User: The target is the molybdopterin synthase sulfur carrier subunit: MDVLYFAWVRERVGRPKDKLETDAETVRDLVNELREKEERYAAAFADLDALRVAVDQELTDFDAPLKNAREVAFFPPMTGG

The starting design is an 82-residue minibinder: PRSDRRKIQFLIILLQNLAEDLKDPEVRKMAMRQINRLRKNGKLERVKGKHGELPNIFLGDESKAEAIKAAKKFLKRLKKVL

The predicted pose of the binder on its target:
């Protein structure tokens, strides 16, 4: 599974993408796993109200299931939209 | 169906990131044009490879010049579905 980071999320994580295998059942479970990778991940994901997420290129929420997901993207909220 | 709306919303976010991250005036102009079309039309064609592909600049280790070229190529392809 690919995990993509955009804008200030990318800057705080320090890379545009991670390739990983995970048993996470939801986006929230994946976030908990990512927070444990390195301290900068914990900082990037400290406040989920500051983040938006897409699973397989569809905007969704943190309770979304990851079954068979190929990619997950994290980014700040869109202004104007 | 309604999944197209969520794909359009994400595509707009992707285009905004292209416009900001590459800091190339032409890419910014092309991206904003596609954003405006997406907001106006609210539809994508069912050609899955054209609107569902991410530019290499977010998935690889390209140089900035190569990323700009890839972004322009992607934006030209996207124009055909809008």

Where do they meet?

Advisor: All structures and binding effects here come from computed models of the complex, not from measurement. The binder's helix 1 lies across target strands and loops. Its Phe10 rests on target Ala54, Gln57, Ala73 and Phe75, and its Ile13 on Phe75 and Met78. Binder Leu14, along with Phe58 from helix 3, meets target Phe6. At the edges, binder Arg6 shares a backbone hydrogen bond with target Leu59, and binder Asp21 forms a salt bridge with target Arg10.

User: What do K50F and P55I do?

Advisor: Predicted binding is stronger, and this mutant becomes the baseline. In helix 3, Pro55 has no lasting target contact, whereas Ile55 reaches target Leu4. Position 50 stays off the interface. Isoleucine plausibly adds nonpolar surface and suits a helix better than proline, though neither substitution is tested alone.

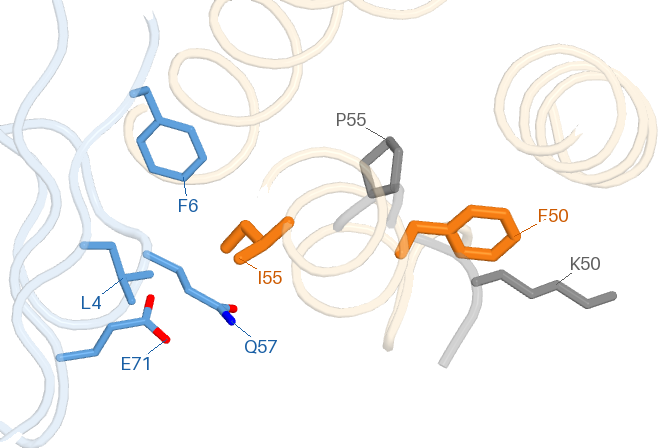
P55I and K50F near target Leu4 and Phe6, with the old binder overlaid on the new pose; old side chains are gray, new ones orange and target residues blue. These views use one predicted model apiece and draw its polar contacts as dashes; the text goes by what most predictions agree on, which may be fewer bonds.

User: And Q16E with N17W?

Advisor: Predicted affinity is about the same, so the baseline stays. In helix 1, Trp17 lies against target Ala7, Pro76 and Met78, where asparagine makes only glancing contact. Glu16 loosens glutamine's contact with that methionine, so the effects may cancel.

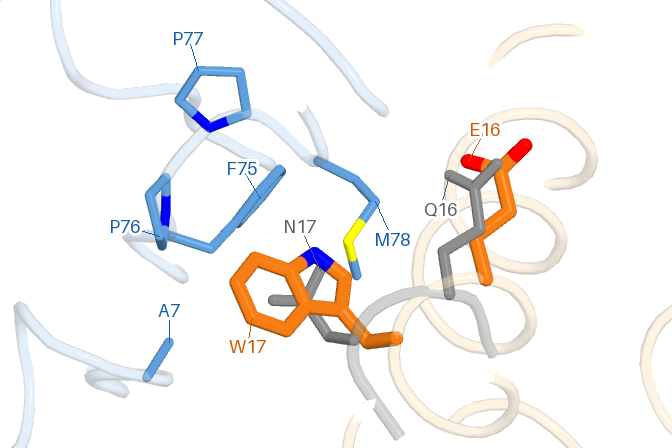
N17W and Q16E beside target Ala7, Pro76 and Met78.

User: How about F58I and L59Y?

Advisor: They give a predicted loss. Binder position 58 still meets target Phe6. Tyr59 keeps leucine's contact with target Pro16, adds Leu4 and Phe6, and hydrogen-bonds to the backbone of Tyr5 and Pro16. However, binder Arg6 loses its backbone hydrogen bond, so accommodating the ring may shift the binder.

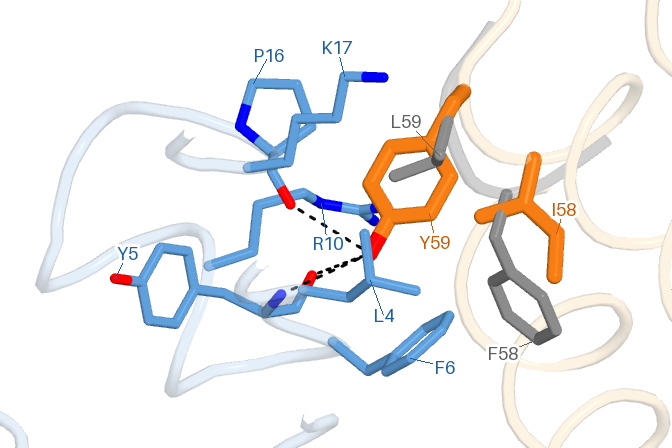
L59Y and F58I among target Leu4, Tyr5, Phe6 and Pro16.

User: What happens with H51D and L59E?

Advisor: Predicted binding is far weaker. Asp51 touches target Gln57 as histidine does, but Glu59 leaves target Pro16 and only grazes Leu4 and Lys17. A carboxylate probably suits this nonpolar patch poorly, and Asp51 may add to the cost.

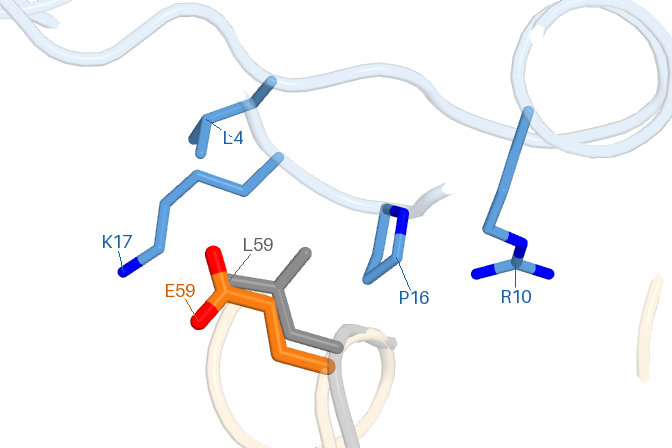
L59E near target Leu4, Pro16 and Lys17.

User: I13L with F58D?

Advisor: Predicted affinity decreases sharply, and the mutant has no reliable placement on the target. In the baseline, Ile13 covers target Leu59, Phe75 and Met78, while binder Phe58 meets target Phe6. Burying a charge against that ring seems the likelier problem, although leucine's different shape could also matter.

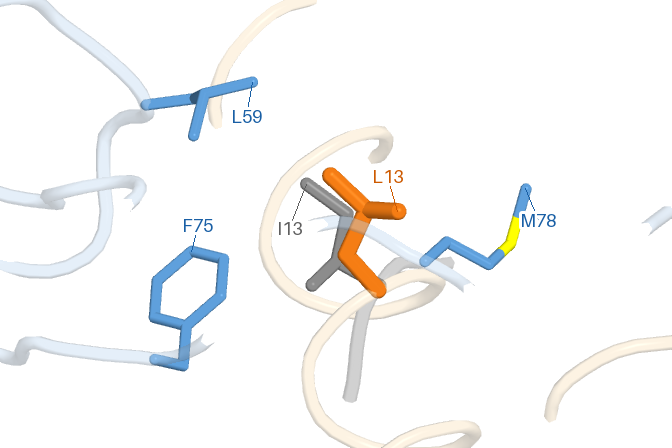
I13L with target Leu59, Phe75 and Met78.

User: What about L14K and F58M?

Advisor: The pair is predicted to diminish binding greatly, leaving the docking uncertain. Both original side chains lean on target Phe6. Methionine is still nonpolar, but lysine would bring a charge to an aromatic surface that probably favors hydrocarbon.

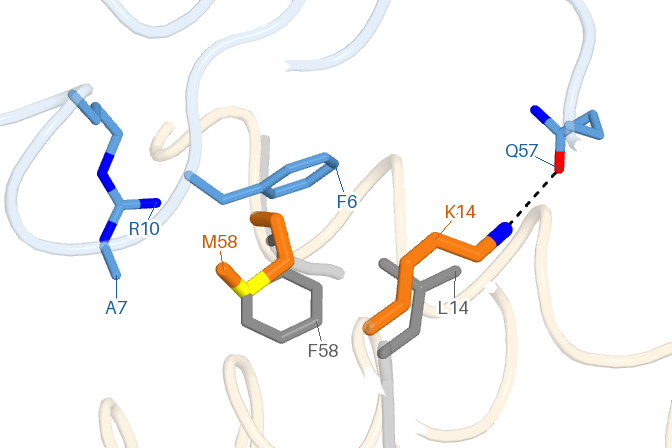
F58M and L14K around target Phe6, Ala7 and Arg10.

User: And Q16L plus L59S?

Advisor: Predicted binding is essentially unchanged, and neither is kept. Leu16 takes over glutamine's contact with target Met78, while the small Ser59 only brushes target Pro16. A better nonpolar match at one site may offset lost packing at the other.

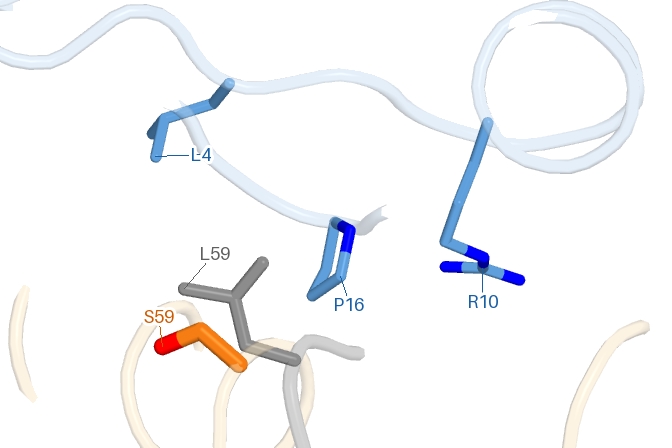
L59S near target Leu4, Arg10 and Pro16.

User: How do S3K and L14I fare?

Advisor: Predicted affinity decreases. Binder Ser3 hydrogen-bonds to target Glu58, whereas Lys3 rests against it without forming a salt bridge. Ile14 also loses leucine's steady contact with target Phe6. Either change could be responsible.

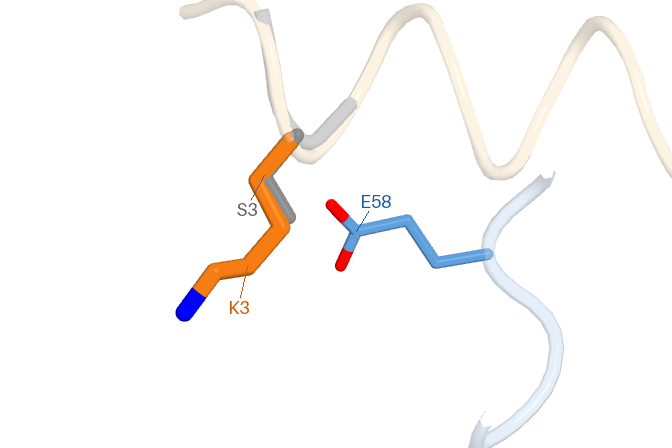
S3K beside target Glu58.

User: What comes of F10Q and I13Y?

Advisor: There is a large predicted loss, with no dependable model of the complex. Binder Phe10 and Ile13 normally cover the surface around target Phe75. Glutamine gives up the aromatic ring, and tyrosine may be too bulky for isoleucine's space.

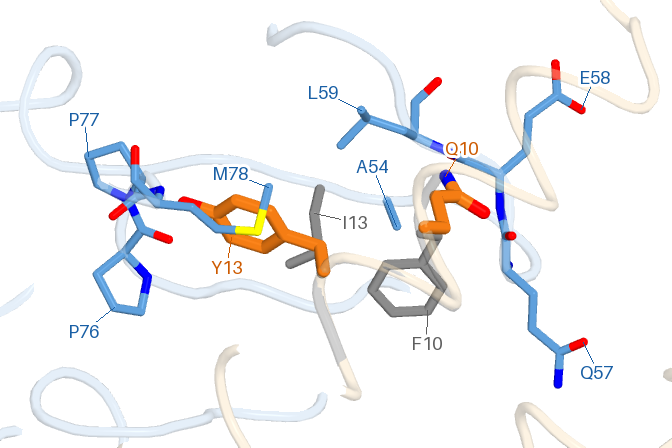
I13Y and F10Q overlaid on the earlier pose, near target Ala54, Gln57, Leu59 and Met78.

User: K7Y together with F10E?

Advisor: Predicted binding is much weaker, and again the binder cannot be placed with confidence. Tyr7 removes a positive charge beside target Glu58. Glu10 would set an acid against target Ala54, Ala73 and Phe75, which presumably offer nothing to replace the water around it.

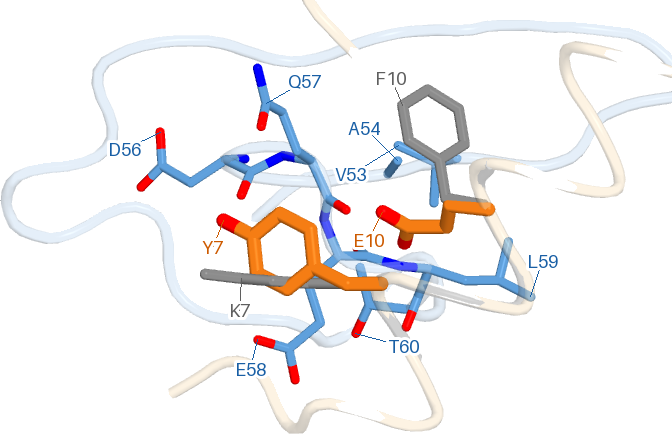
F10E and K7Y overlaid on the earlier pose, near target Ala54, Gln57 and Glu58.

User: What about K7Q and N17D?

Advisor: These are predicted to diminish binding. Gln7 still touches target Glu58, and Asp17, like asparagine, only skims the target around Ala7, so the contacts explain little. Losing a positive charge near target Asp56 and Glu58 may contribute.

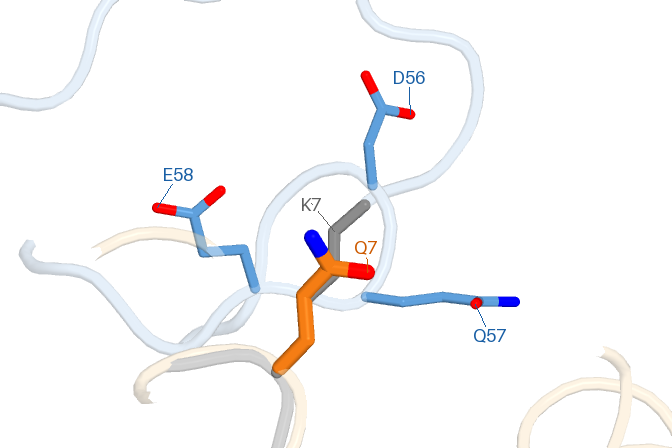
K7Q by target Asp56, Gln57 and Glu58.

User: And F58I with G60N?

Advisor: Predicted affinity increases greatly, making this the new baseline. Ile58 keeps phenylalanine's contact with target Phe6, and its backbone now hydrogen-bonds to target Arg10. Neighboring binder Leu59 gains target Leu4 and Phe6, while loop position 60 has no stable contact before or after. The smaller isoleucine may let helix 3 settle closer, though its predicted loss alongside L59Y suggests that context matters.

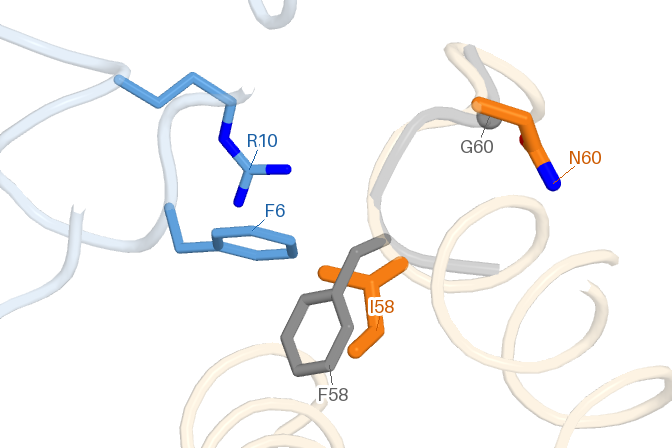
F58I and G60N with target Phe6 and Arg10.

User: What do Q16M and I55L do?

Advisor: They bring a steep predicted loss. Met16 still meets target Met78, and Leu55 meets target Leu4 and Phe6 just as isoleucine does. The contacts do not account for this result.

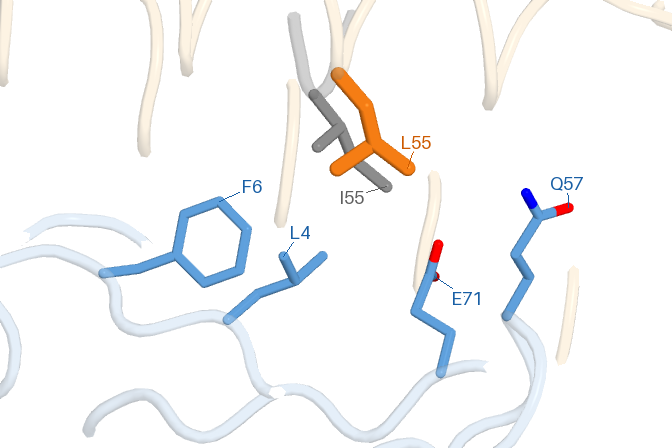
I55L near target Leu4, Phe6 and Glu71.

User: How about K7S and I58F?

Advisor: Predicted binding is far weaker. Ser7 trades lysine's contact with target Glu58 for a hydrogen bond to the Gln57 backbone. With Phe58 restored, the bond to target Arg10 disappears, and binder Ile55 and Leu59 both leave target Phe6. That fits the idea of the ring holding helix 3 away, although Ser7 may share the blame.

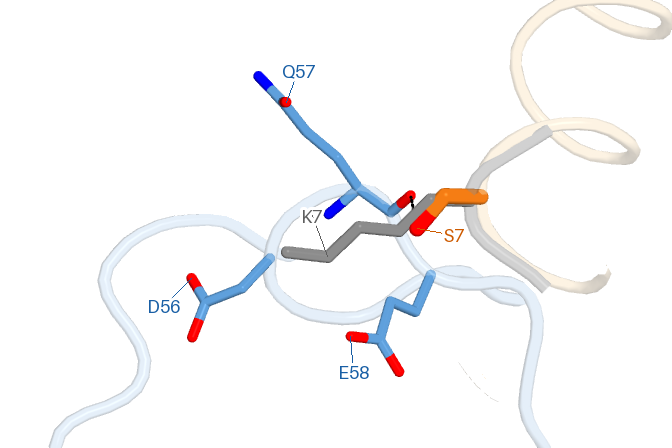
K7S next to target Asp56, Gln57 and Glu58.

User: K7R with I55L?

Advisor: Predicted affinity decreases markedly. Arg7 keeps target Glu58, adds Gln57 and hydrogen-bonds to the Asp56 backbone. However, Leu55 loses target Leu4, and binder Leu59 loses target Pro16. Both mutants carrying I55L fare badly, suggesting that isoleucine's branching matters here.

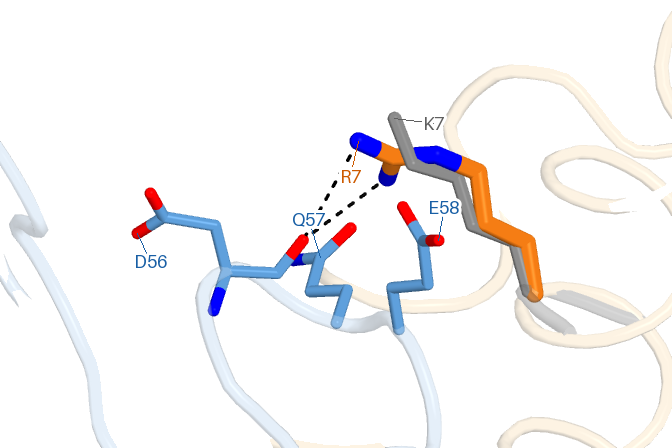
K7R alongside target Asp56, Gln57 and Glu58.

User: What happens with F10S and D21I?

Advisor: The predicted loss is large, and no trustworthy bound arrangement emerges. Serine is probably too small and polar to replace Phe10 on the target's strands, and Ile21 cannot form aspartate's salt bridge with target Arg10.

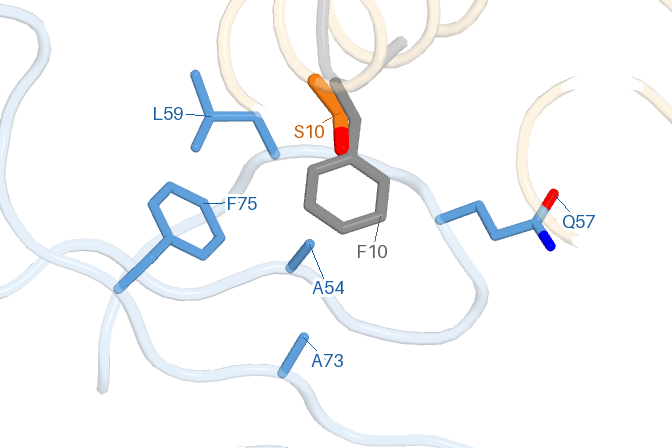
F10S with target Ala54, Gln57, Ala73 and Phe75.

User: And H51F plus L59T?

Advisor: Predicted binding is weaker. Phe51 keeps histidine's contact with target Gln57, but Thr59 retains only target Pro16, losing Leu4 and Phe6. Binder Ile55 also leaves target Phe6, and binder Ile58 loses its hydrogen bond. Threonine may be too short to support this cluster.

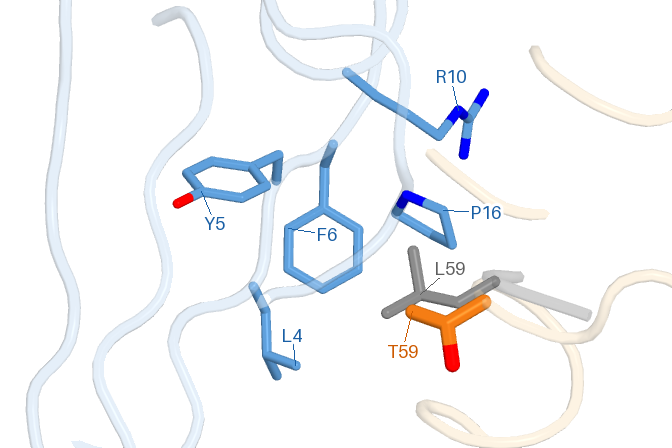
L59T among target Leu4, Phe6 and Pro16.

User: How do R6A and N17D fare?

Advisor: Predicted affinity decreases. Ala6 preserves the backbone hydrogen bond with target Leu59, but gives up arginine's packing there and its salt bridge to target Glu58. Asp17 touches target Phe6 as asparagine does. Both N17D mutants show predicted losses, so a charge by that ring may also hurt.

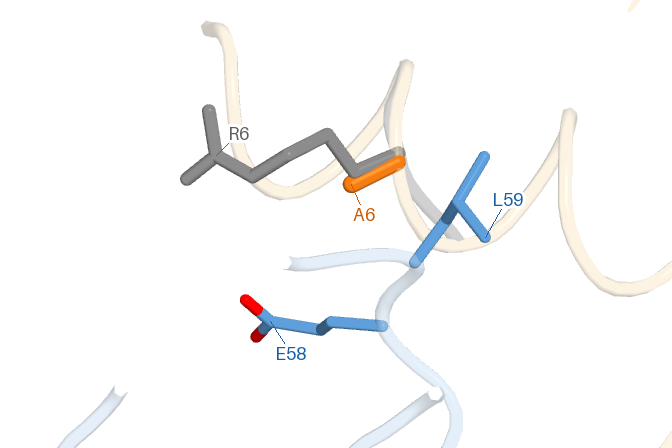
R6A beside target Glu58 and Leu59.

User: What about N17I and N60G?

Advisor: They are predicted to boost binding, and both enter the baseline. Ile17 keeps asparagine's contact with target Phe6 and adds Met78, plausibly bridging two nonpolar side chains. The restored Gly60 only grazes target Arg10, while binder Arg39 in helix 2 gains a hydrogen bond to the backbone of target Gly80. The substitutions' separate contributions are unknown.

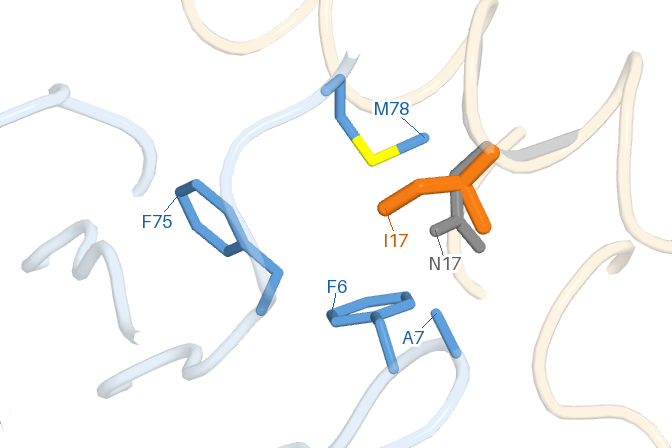
N17I amid target Phe6, Ala7, Phe75 and Met78.

User: Which design is best overall?

Advisor: That last mutant, whose predicted binding is far stronger than the starting design's: PRSDRRKIQFLIILLQILAEDLKDPEVRKMAMRQINRLRKNGKLERVKGFHGELINIILGDESKAEAIKAAKKFLKRLKKVL

It carries N17I, K50F, P55I and F58I, and its interface is modelled with confidence.

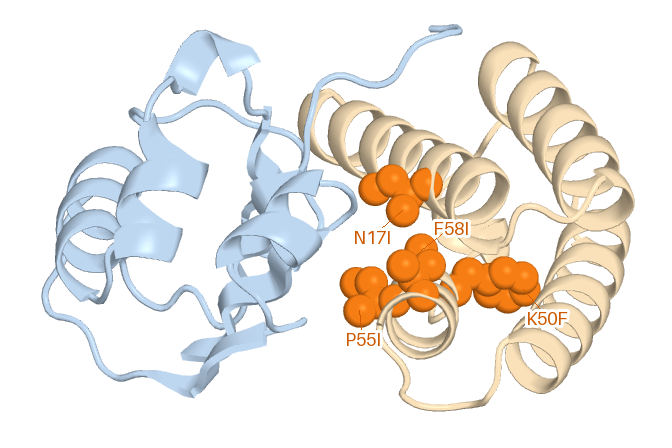
The final complex, with the target pale blue, the binder pale orange and side chains that differ from the start as orange spheres.

User: What does this target want from a binder?

Advisor: The predictions favor a close-fitting nonpolar face over target Leu4, Phe6, Phe75 and Met78. On binder helix 1, that means aromatic Phe10 with aliphatic Ile13, Leu14 and Ile17. On helix 3, it means Ile55, Ile58 and Leu59 gathered around target Phe6, where shape appears to matter as much as hydrophobicity.

Around this core, the models favor polar partners: binder Ser3, Arg6 and Lys7 beside target Glu58, binder Arg39 reaching the backbone of target Gly80 and Gly81, and the backbone of binder Ile58 bonded to target Arg10. Binder position 16 seems to tolerate some change, and Phe50 makes no steady contact.

The predictions argue against polar replacements for binder Phe10, charges at positions 14, 17, 58 or 59, leucine at 55, and a return to phenylalanine at 58. Because the substitutions come in pairs, these preferences are inferences, firmest where several mutants agree.